Biochemist: The target is a DUF6299 family protein from an unclassified Streptomyces: MPLRPVLGALGAATAAVLALSTPATAAPGDNLTIDQTARLSADGTVTVYGTYRCFDASGPAFVGAAISQDPSATRYGIGGTRAVCDGAYHRWHDSGTVTSNRLTPGPARVEAALVELRPHNGLPLPHIHASHERNVVLVED

The starting minibinder is: NSKIKKIFRSLKKLVLKQPPKNGSIIFIIFKIMKKYIEELAEENKLSEEDQEEFNELRKRFAEYIYKKYEEQ

Structure prediction before any mutation:
């Protein structure tokens, strides 16, 4: 029984092409975490928190997150926040308004990715440095 | 030709390479691209014509992603 999936991939695939739905899609030294507690404001703004580390980005880098909450399978992208890939650990937070009345205080699932818009022949192509997903608790402000 | 069209072309390539169940990462990347475009507009690096083009392509791309993952 594997305790840890070892599929190293970037992009979106889980255990397939990109290990986005499992931990450990990270280059050596890269890291991305998600805090256990997220915030839900009365206006439907969701804020997710965590830490990251990345190195040597050639284009702008961001941490972004998506959230879902049972019983709905719908996943909501939150926003995105700039990341600095200087090899140090930084805190991140991603805040955005999600469709009102769809999220409630309580258990939820968050997926996050550290994404660089890396130039390739003049095109900014998404390159995923790390991705993680985690069960969190939404707490009302 | 335009910077906005090049961005959406790169997103389409990413979507075509993704396994069917990775819809969350696609939405994360889409939101990041939206944030980046908004930053360019705020820095006066994006014309109003480019902003209109972005909004139009954003809507069509969202519909494309929805159909792709609905057919899973």
């Amino acid at each position: 029984m594997p305790l840890r999936p070892v599929l190293g991939a970037l992009g979106a695939a889980t255990a397939a092409v990109l290990a986005l739905s499992t931990p450990a899609t990270a280059a050596p030294g890269d890291n991305l975490t998600i805090d256990q507690t997220a915030r839900l404001s009365a206006d439907g703004t969701v804020t997710v928190y965590g830490t990251y580390r990345c190195f040597d980005a050639s284009g702008p880098a961001f941490v972004g997150a998506a959230i879902s909450q049972d019983p709905s399978a719908t996943r909501y992208g939150i926003g995105g926040t700039r990341a600095v890939c200087d090899g140090a650990y930084h805190r991140w937070h991603d805040s955005g308004t999600v469709t009102s009345n769809r999220l409630t205080p309580g258990p939820a699932r968050v997926e996050a990715a550290l994404v660089e818009l890396r130039p390739h022949n003049g095109l900014p192509l998404p390159h995923i440095h790390a991705s993680h997903e985690r069960n969190v608790v939404l707490v009302e402000d | 030709n335009s910077k906005i069209k090049k961005i959406f072309r790169s997103l389409k390539k990413l979507v075509l390479k993704q396994p069917p169940k990775n819809g969350s990462i696609i939405f994360i990347i889409f939101k990041i691209m939206k944030k980046y475009i908004e930053e360019l507009a705020e820095e006066n690096k994006l014309s109003e014509e480019d902003q209109e083009e972005f909004n139009e392509l954003r809507k069509r791309f969202a519909e494309y992603i929805y159909k792709k993952y609905e057919e899973q």

None of these binders has been made or assayed, so structures and outcomes alike are predictions.

The first mutant has Lys31Gln, Met33Phe and Tyr36Asn. What happens?

Structural biologist: On the binder's second helix, Lys31 rests on target Gly77 and Gly79, Met33 on Leu117, and Tyr36 on Pro60, Phe62 and Leu117. Predicted binding is reduced, so the starting sequence remains the working design. No reliable placement emerges to show which change matters.

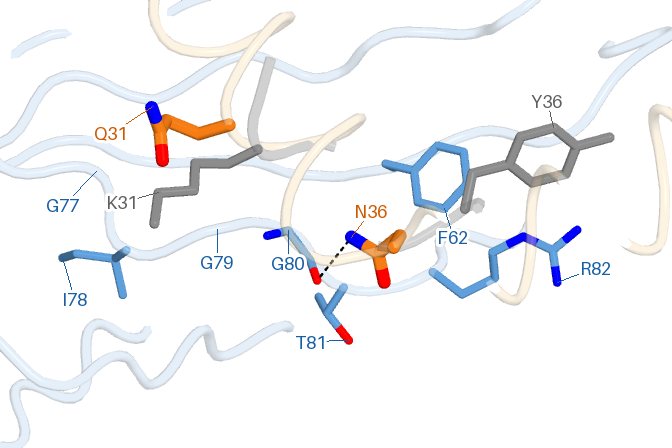
Tyr36Asn and Lys31Gln near target Phe62, Gly77 and Gly79, with old side chains gray, new ones orange and target residues blue. Only one of the repeated predictions is pictured each time, with dashes for its possible hydrogen bonds; the text follows the consensus of the predictions, so the two can differ.

Biochemist: What about Ile28Leu with Ile29Ser?

Structural biologist: Binder Ile28 spans two target strands, Gly64 to Ala66 and Glu111 to Ala113, while Ile29 meets target Pro126 and Ile128. The calculation disfavors the pair. The binding geometry is uncertain, but reshaping one hydrophobic side chain and making its neighbor polar may spoil the fit.

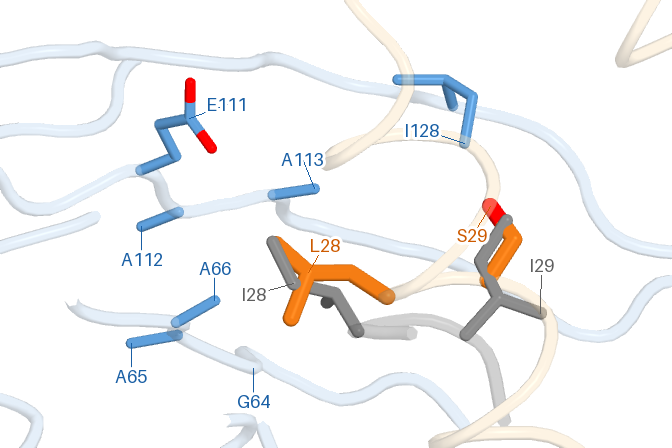
Ile28Leu and Ile29Ser beside target Gly64, Ala113 and Ile128.

Biochemist: And Ser24Gly with Tyr36Ile?

Structural biologist: Binder Ser24 hydrogen-bonds to target Arg75 and Glu111, and Tyr36 covers the target's Phe62 patch. Predicted binding is greatly reduced. The mutant cannot be placed confidently; losing both a bonding hydroxyl and an aromatic ring is a plausible cause.

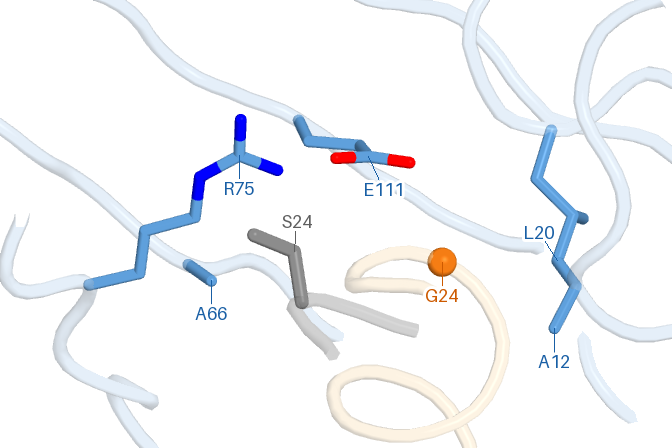
Ser24Gly, overlaid on the earlier pose, near target Arg75 and Glu111.

Biochemist: How do Lys6Leu, Tyr36Phe and Glu39Phe fare?

Structural biologist: Lys6, on the binder's first helix, touches target Leu123, Tyr36 covers its patch, and Glu39 forms a salt bridge with target Arg82. The mutant is inferior by the score. In a shifted pose, Leu6 and Phe36 keep the old contacts, but Phe39 finds no steady partner, so the lost bridge may contribute.

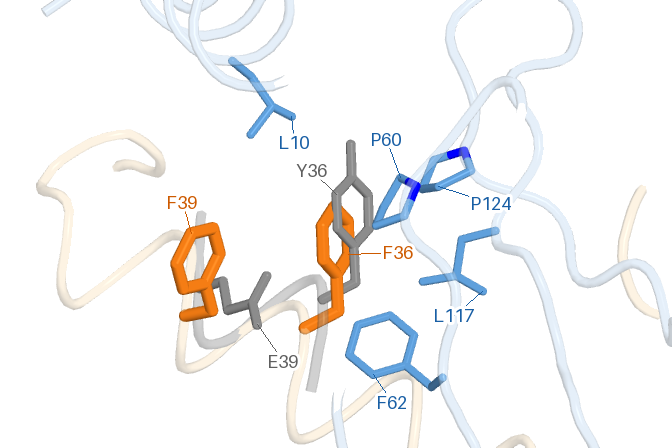
Tyr36Phe and Glu39Phe near target Phe62 and Leu117, with the old binder overlaid on the new pose.

Biochemist: What do Ile28Val and Lys35Asp do?

Structural biologist: Binder Ile28 spans both strands, and Lys35 lies against target Phe62 and Gly80. The changes are predicted to weaken binding. The binder shifts, Val28 reaches only the Gly64 strand, and Asp35 just grazes target Gly79 and Gly80. Both replacements may be too short.

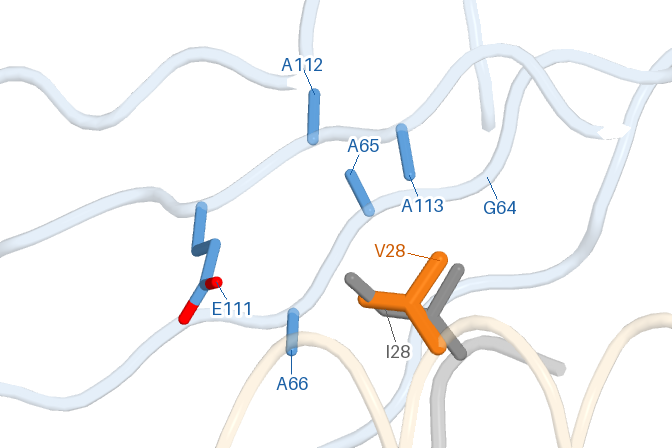
Ile28Val over target Gly64 to Ala66 and Glu111 to Ala113.

Biochemist: And Ser24Glu with Ile28Leu?

Structural biologist: Both original residues contact target Glu111, and Ser24 also bonds to Arg75. This mutant is disfavored by the calculation. Without a dependable structure, I can only suggest repulsion between the glutamates, or a poor fit for leucine's different branching.

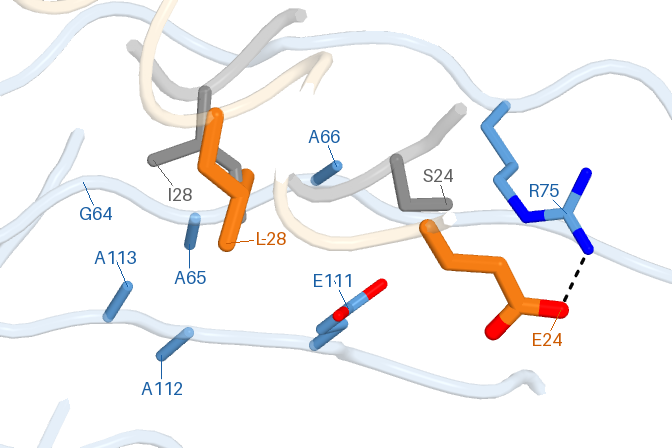
Ser24Glu and Ile28Leu near target Ala66, Arg75 and Glu111.

Biochemist: What about Ile7Ala with Ile32Val?

Structural biologist: Binder Ile7 touches target Pro124, and Ile32 sits on Phe62, Gly64 and Val115. Predicted binding is essentially unchanged, and neither change is kept. Ala7 meets target Leu123 and Leu125, while Val32 trades Gly64 for Leu117, so new contacts may offset lost ones.

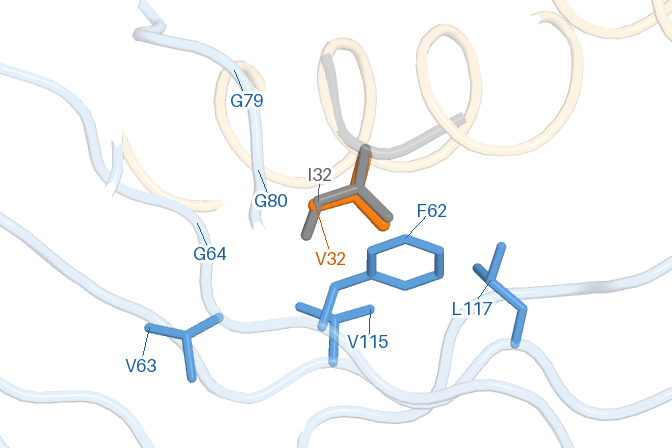
Ile32Val among target Phe62, Gly64, Val115 and Leu117.

Biochemist: How about Ile28Thr with Tyr36Trp?

Structural biologist: Binder Ile28 bridges the two strands, and Tyr36 meets target Pro60, Phe62 and Leu117. Predicted binding is reduced. The binder settles differently, and although Trp36 adds target Pro124, Thr28 keeps only Gly64. A smaller, polar side chain probably covers that alanine-rich surface poorly.

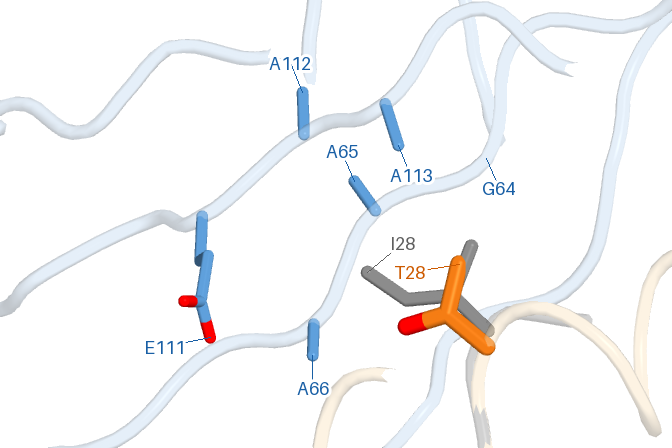
Ile28Thr beside target Gly64, Ala66 and Ala113.

Biochemist: And Lys13Met with Lys31Asn?

Structural biologist: Binder Lys13 has no steady target partner, while Lys31 lies along the target's Gly77 and Gly79 loop. The mutant is about level by the score and is set aside. Met13 stays out of contact and Asn31 retains Gly79, suggesting that neither positive charge is essential.

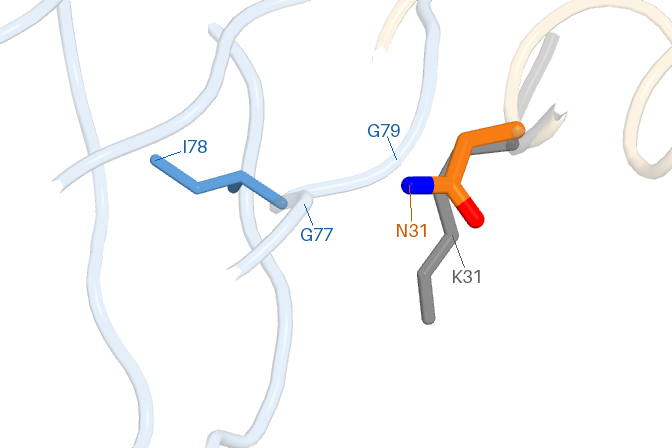
Lys31Asn along target Gly77, Ile78 and Gly79.

Biochemist: What comes of Lys3Tyr with Lys31Gln?

Structural biologist: Binder Lys3 makes no lasting contact, and Lys31 rests on the same glycine loop. The pair is favored by the calculation and enters the working design. Tyr3 lies against target Leu123 and Pro124, and Gln31 keeps both glycines, though binder Ser10 leaves target Leu125. An aromatic ring on that hydrophobic loop could explain the gain, but the two changes are not separated.

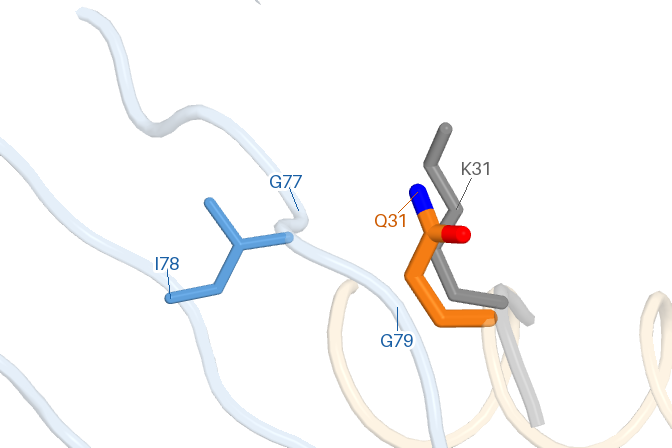
Lys31Gln next to target Gly77, Ile78 and Gly79.

Biochemist: How do Leu11Glu, Ile25Arg and Lys35Ile fare?

Structural biologist: In the working design, Leu11 grazes target Pro126, Ile25 brushes Glu111, Ala113, Ile128 and Ser131, and Lys35 rests on Phe62. The mutant is far inferior by the score. Arg25 makes a salt bridge with target Glu111 and Ile35 meets Gly79 and Gly80, but Glu11 has no steady partner. The binder moves, and its Tyr3 and Lys6 lose the target's Leu123 loop, which may outweigh the new bridge.

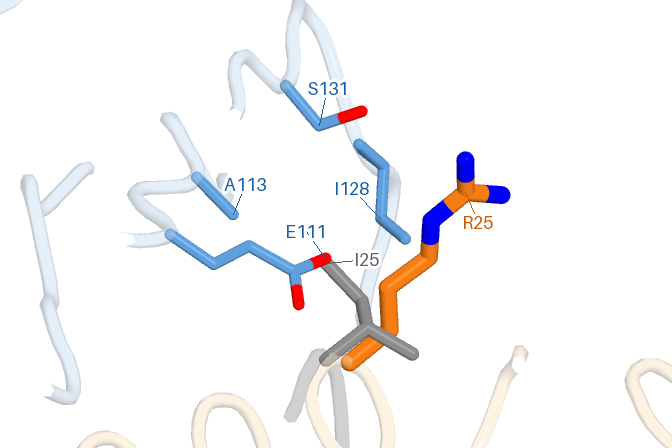
Ile25Arg near target Glu111, Ala113, Ile128 and Ser131.

Biochemist: What about Leu11Ile, Ile28Val and Ile32Met?

Structural biologist: Binder Leu11 skims target Pro126, Ile28 spans both strands, and Ile32 contacts Phe62, Gly64, Val115 and Leu117. The changes are predicted to weaken binding greatly. Ile11 still skims Pro126, Val28 keeps only Gly64 and Ala65, and Met32 exchanges Leu117 for Val63. Again, valine seems too small to cover both strands.

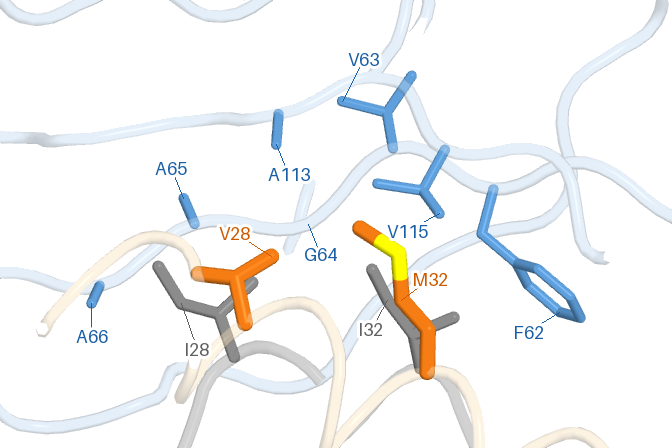
Ile28Val and Ile32Met over target Phe62, Gly64, Ala65 and Val115.

Biochemist: And Lys6Gln with Ile32Val?

Structural biologist: Binder Lys6 touches target Leu123, and Ile32 occupies its hydrophobic site. Predicted binding is about the same, so the working design stands. Gln6 keeps Leu123, and Val32 holds Phe62, Val115 and Leu117, losing only Gly64. Position 32 appears to tolerate valine.

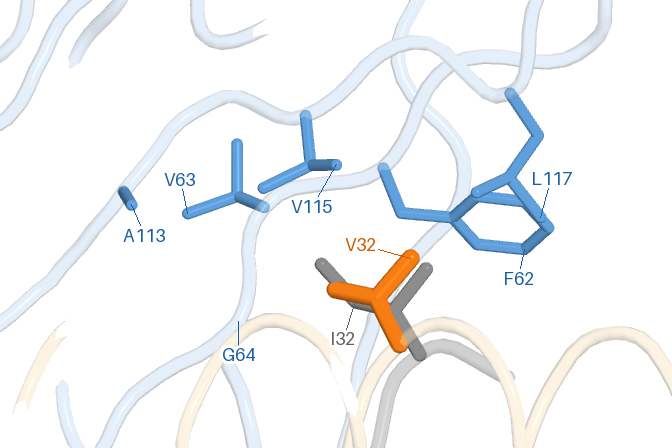
Ile32Val against target Phe62, Val115 and Leu117.

Biochemist: What do Tyr3Ile and Ile28Lys do?

Structural biologist: Binder Tyr3 covers target Leu123 and Pro124, and Ile28 lies across the strands. The calculation strongly disfavors this mutant. Its position on the target is unresolved, but burying a charge against glycine and alanines is likely costly.

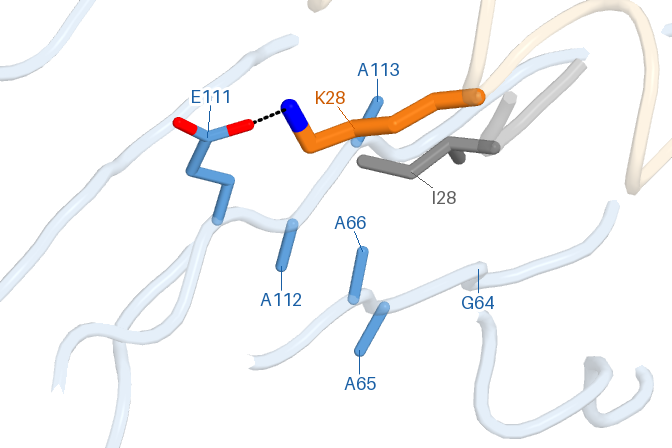
Ile28Lys near target Gly64, Ala66, Glu111 and Ala113.

Biochemist: How about Tyr3Met with Tyr69Glu?

Structural biologist: Tyr3 sits on the target's Leu123 loop, and Tyr69, on the binder's third helix, just reaches target Arg75. Predicted binding is sharply reduced. Met3 makes no stable contact, while Glu69 forms a salt bridge with Arg75. That fits a role for Tyr3, though losing Tyr69 could also matter.

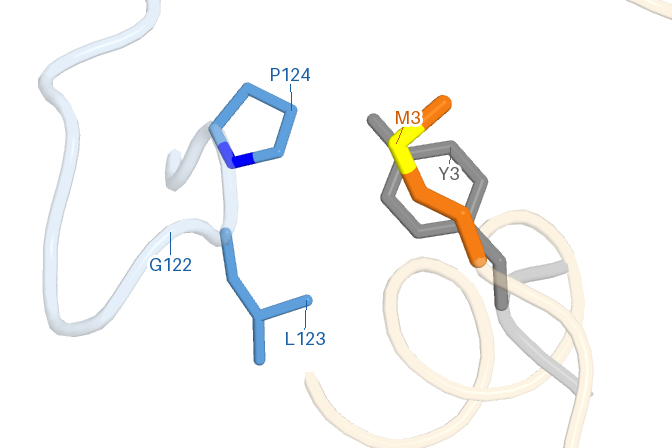
Tyr3Met beside target Gly122, Leu123 and Pro124.

Biochemist: And Gln31Lys, Met33Val and Tyr36Glu?

Structural biologist: Binder Gln31 lines the glycine loop, Met33 touches target Leu117 and Pro124, and Tyr36 meets those two plus Pro60 and Phe62. By the score, the mutant is much inferior. Lys31 keeps the glycines, but Val33 loses contact, and Glu36 retains only Phe62 while pairing with target Arg82. The salt bridge apparently cannot replace the lost hydrophobic packing.

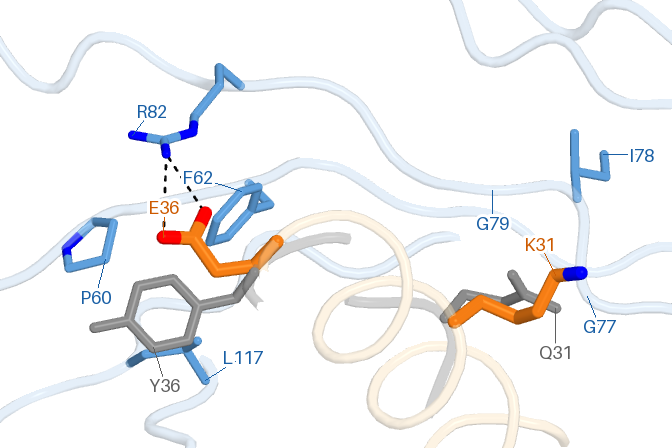
Tyr36Glu and Gln31Lys near target Phe62, Gly79, Arg82 and Leu117.

Biochemist: What about Gly23Pro with Ser24Asn?

Structural biologist: Binder Gly23 grazes target Arg75, and Ser24 bonds to Arg75 and Glu111. Predicted binding is improved, and both changes are carried forward. Asn24 keeps both hydrogen bonds and also leans on Arg75, while binder Asn22 gains a bond to Glu111. Pro23 has no steady contact, but proline often suits the start of a helix, so either change could help.

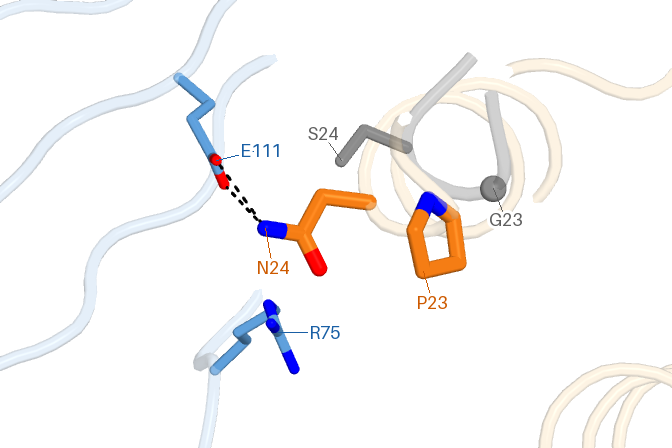
Ser24Asn and Gly23Pro near target Arg75 and Glu111, with the old binder overlaid on the new pose.

Biochemist: How do Leu11Val, Asn24Thr and Glu70Val fare?

Structural biologist: Binder Leu11 now rests on target Pro126, Asn24 bonds to Arg75 and Glu111, and Glu70 has no regular partner. The mutant is superior by the score and becomes the working design. Val11 and Thr24 keep the old contacts, and Val70 brushes target Ala73. Binder Tyr3 gains a hydrogen bond to the backbone of target Gly122, though the first helix loses some packing. These contacts do not clearly explain the gain.

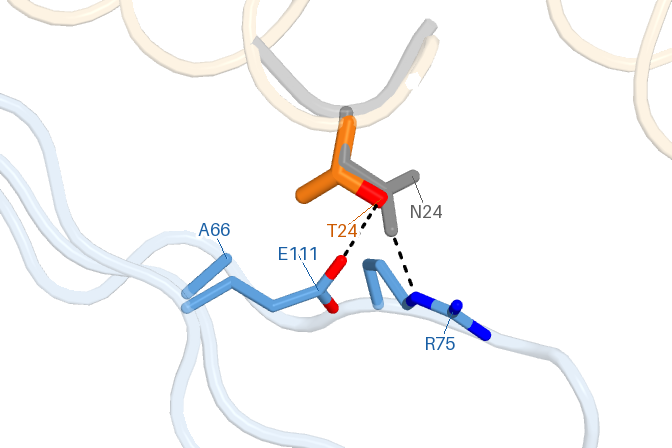
Asn24Thr beside target Ala66, Arg75 and Glu111.

Biochemist: And Met33Phe with Tyr36Asn?

Structural biologist: Binder Met33 now only skims target Leu117 and Pro124, while Tyr36 covers both, along with Pro60 and Phe62. Predicted binding is roughly unchanged, and the pair is not kept. Asn36 retains only Leu117, but Phe33 meets Leu117, Pro124 and Pro126, so one ring may compensate for the other. The first mutant includes this pair and is disfavored, suggesting that the surrounding sequence matters.

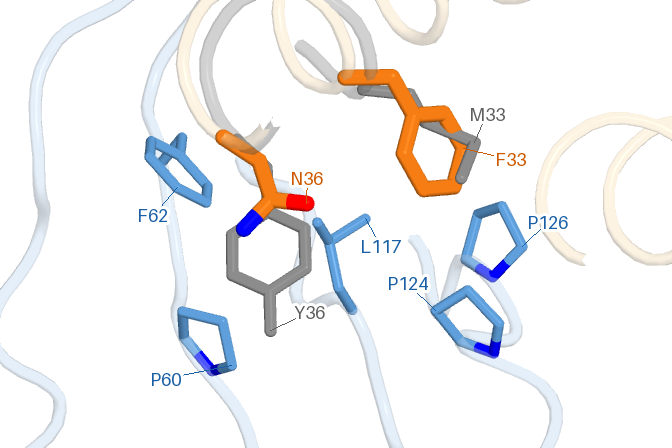
Tyr36Asn and Met33Phe near target Phe62, Leu117, Pro124 and Pro126.

Biochemist: Which design is best overall?

Structural biologist: The one carrying Lys3Tyr, Leu11Val, Gly23Pro, Ser24Thr, Lys31Gln and Glu70Val, whose predicted binding is greatly improved over the start: NSYIKKIFRSVKKLVLKQPPKNPTIIFIIFQIMKKYIEELAEENKLSEEDQEEFNELRKRFAEYIYKKYVEQ

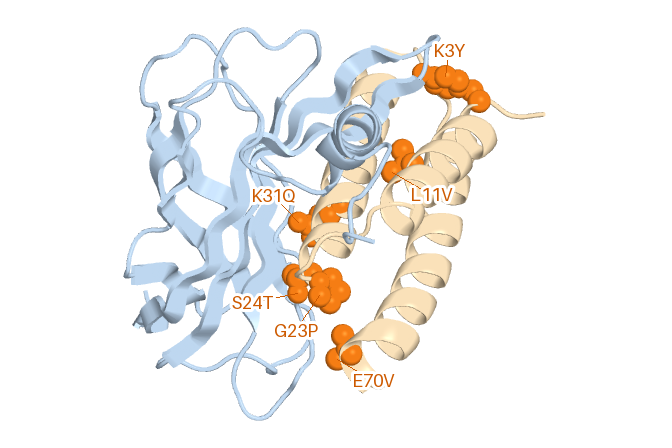
The final complex, with the target pale blue, the binder pale orange and side chains that differ from the start as orange spheres.

Biochemist: So what does this target want from a binder?

Structural biologist: The predictions favor a hydrophobic second helix laid across the target's strands, with binder Ile28 over the glycine and alanines, Ile29 on target Pro126 and Ile128, and isoleucine or valine at 32. They favor a large side chain near target Leu117, either Tyr36 or, in some settings, Phe33.

Around that core, they favor a small, neutral hydrogen-bonding residue at 24 for target Arg75 and Glu111, Gln31 along the glycine loop, Lys35 on Phe62 and Glu39 opposite Arg82. On the first helix, they favor Tyr3 against the target's Leu123 loop.

Every mutant replacing Ile28 or Tyr3 is disfavored, though always alongside other changes. The predictions also argue against putting charges at hydrophobic positions or trading packing for a new salt bridge.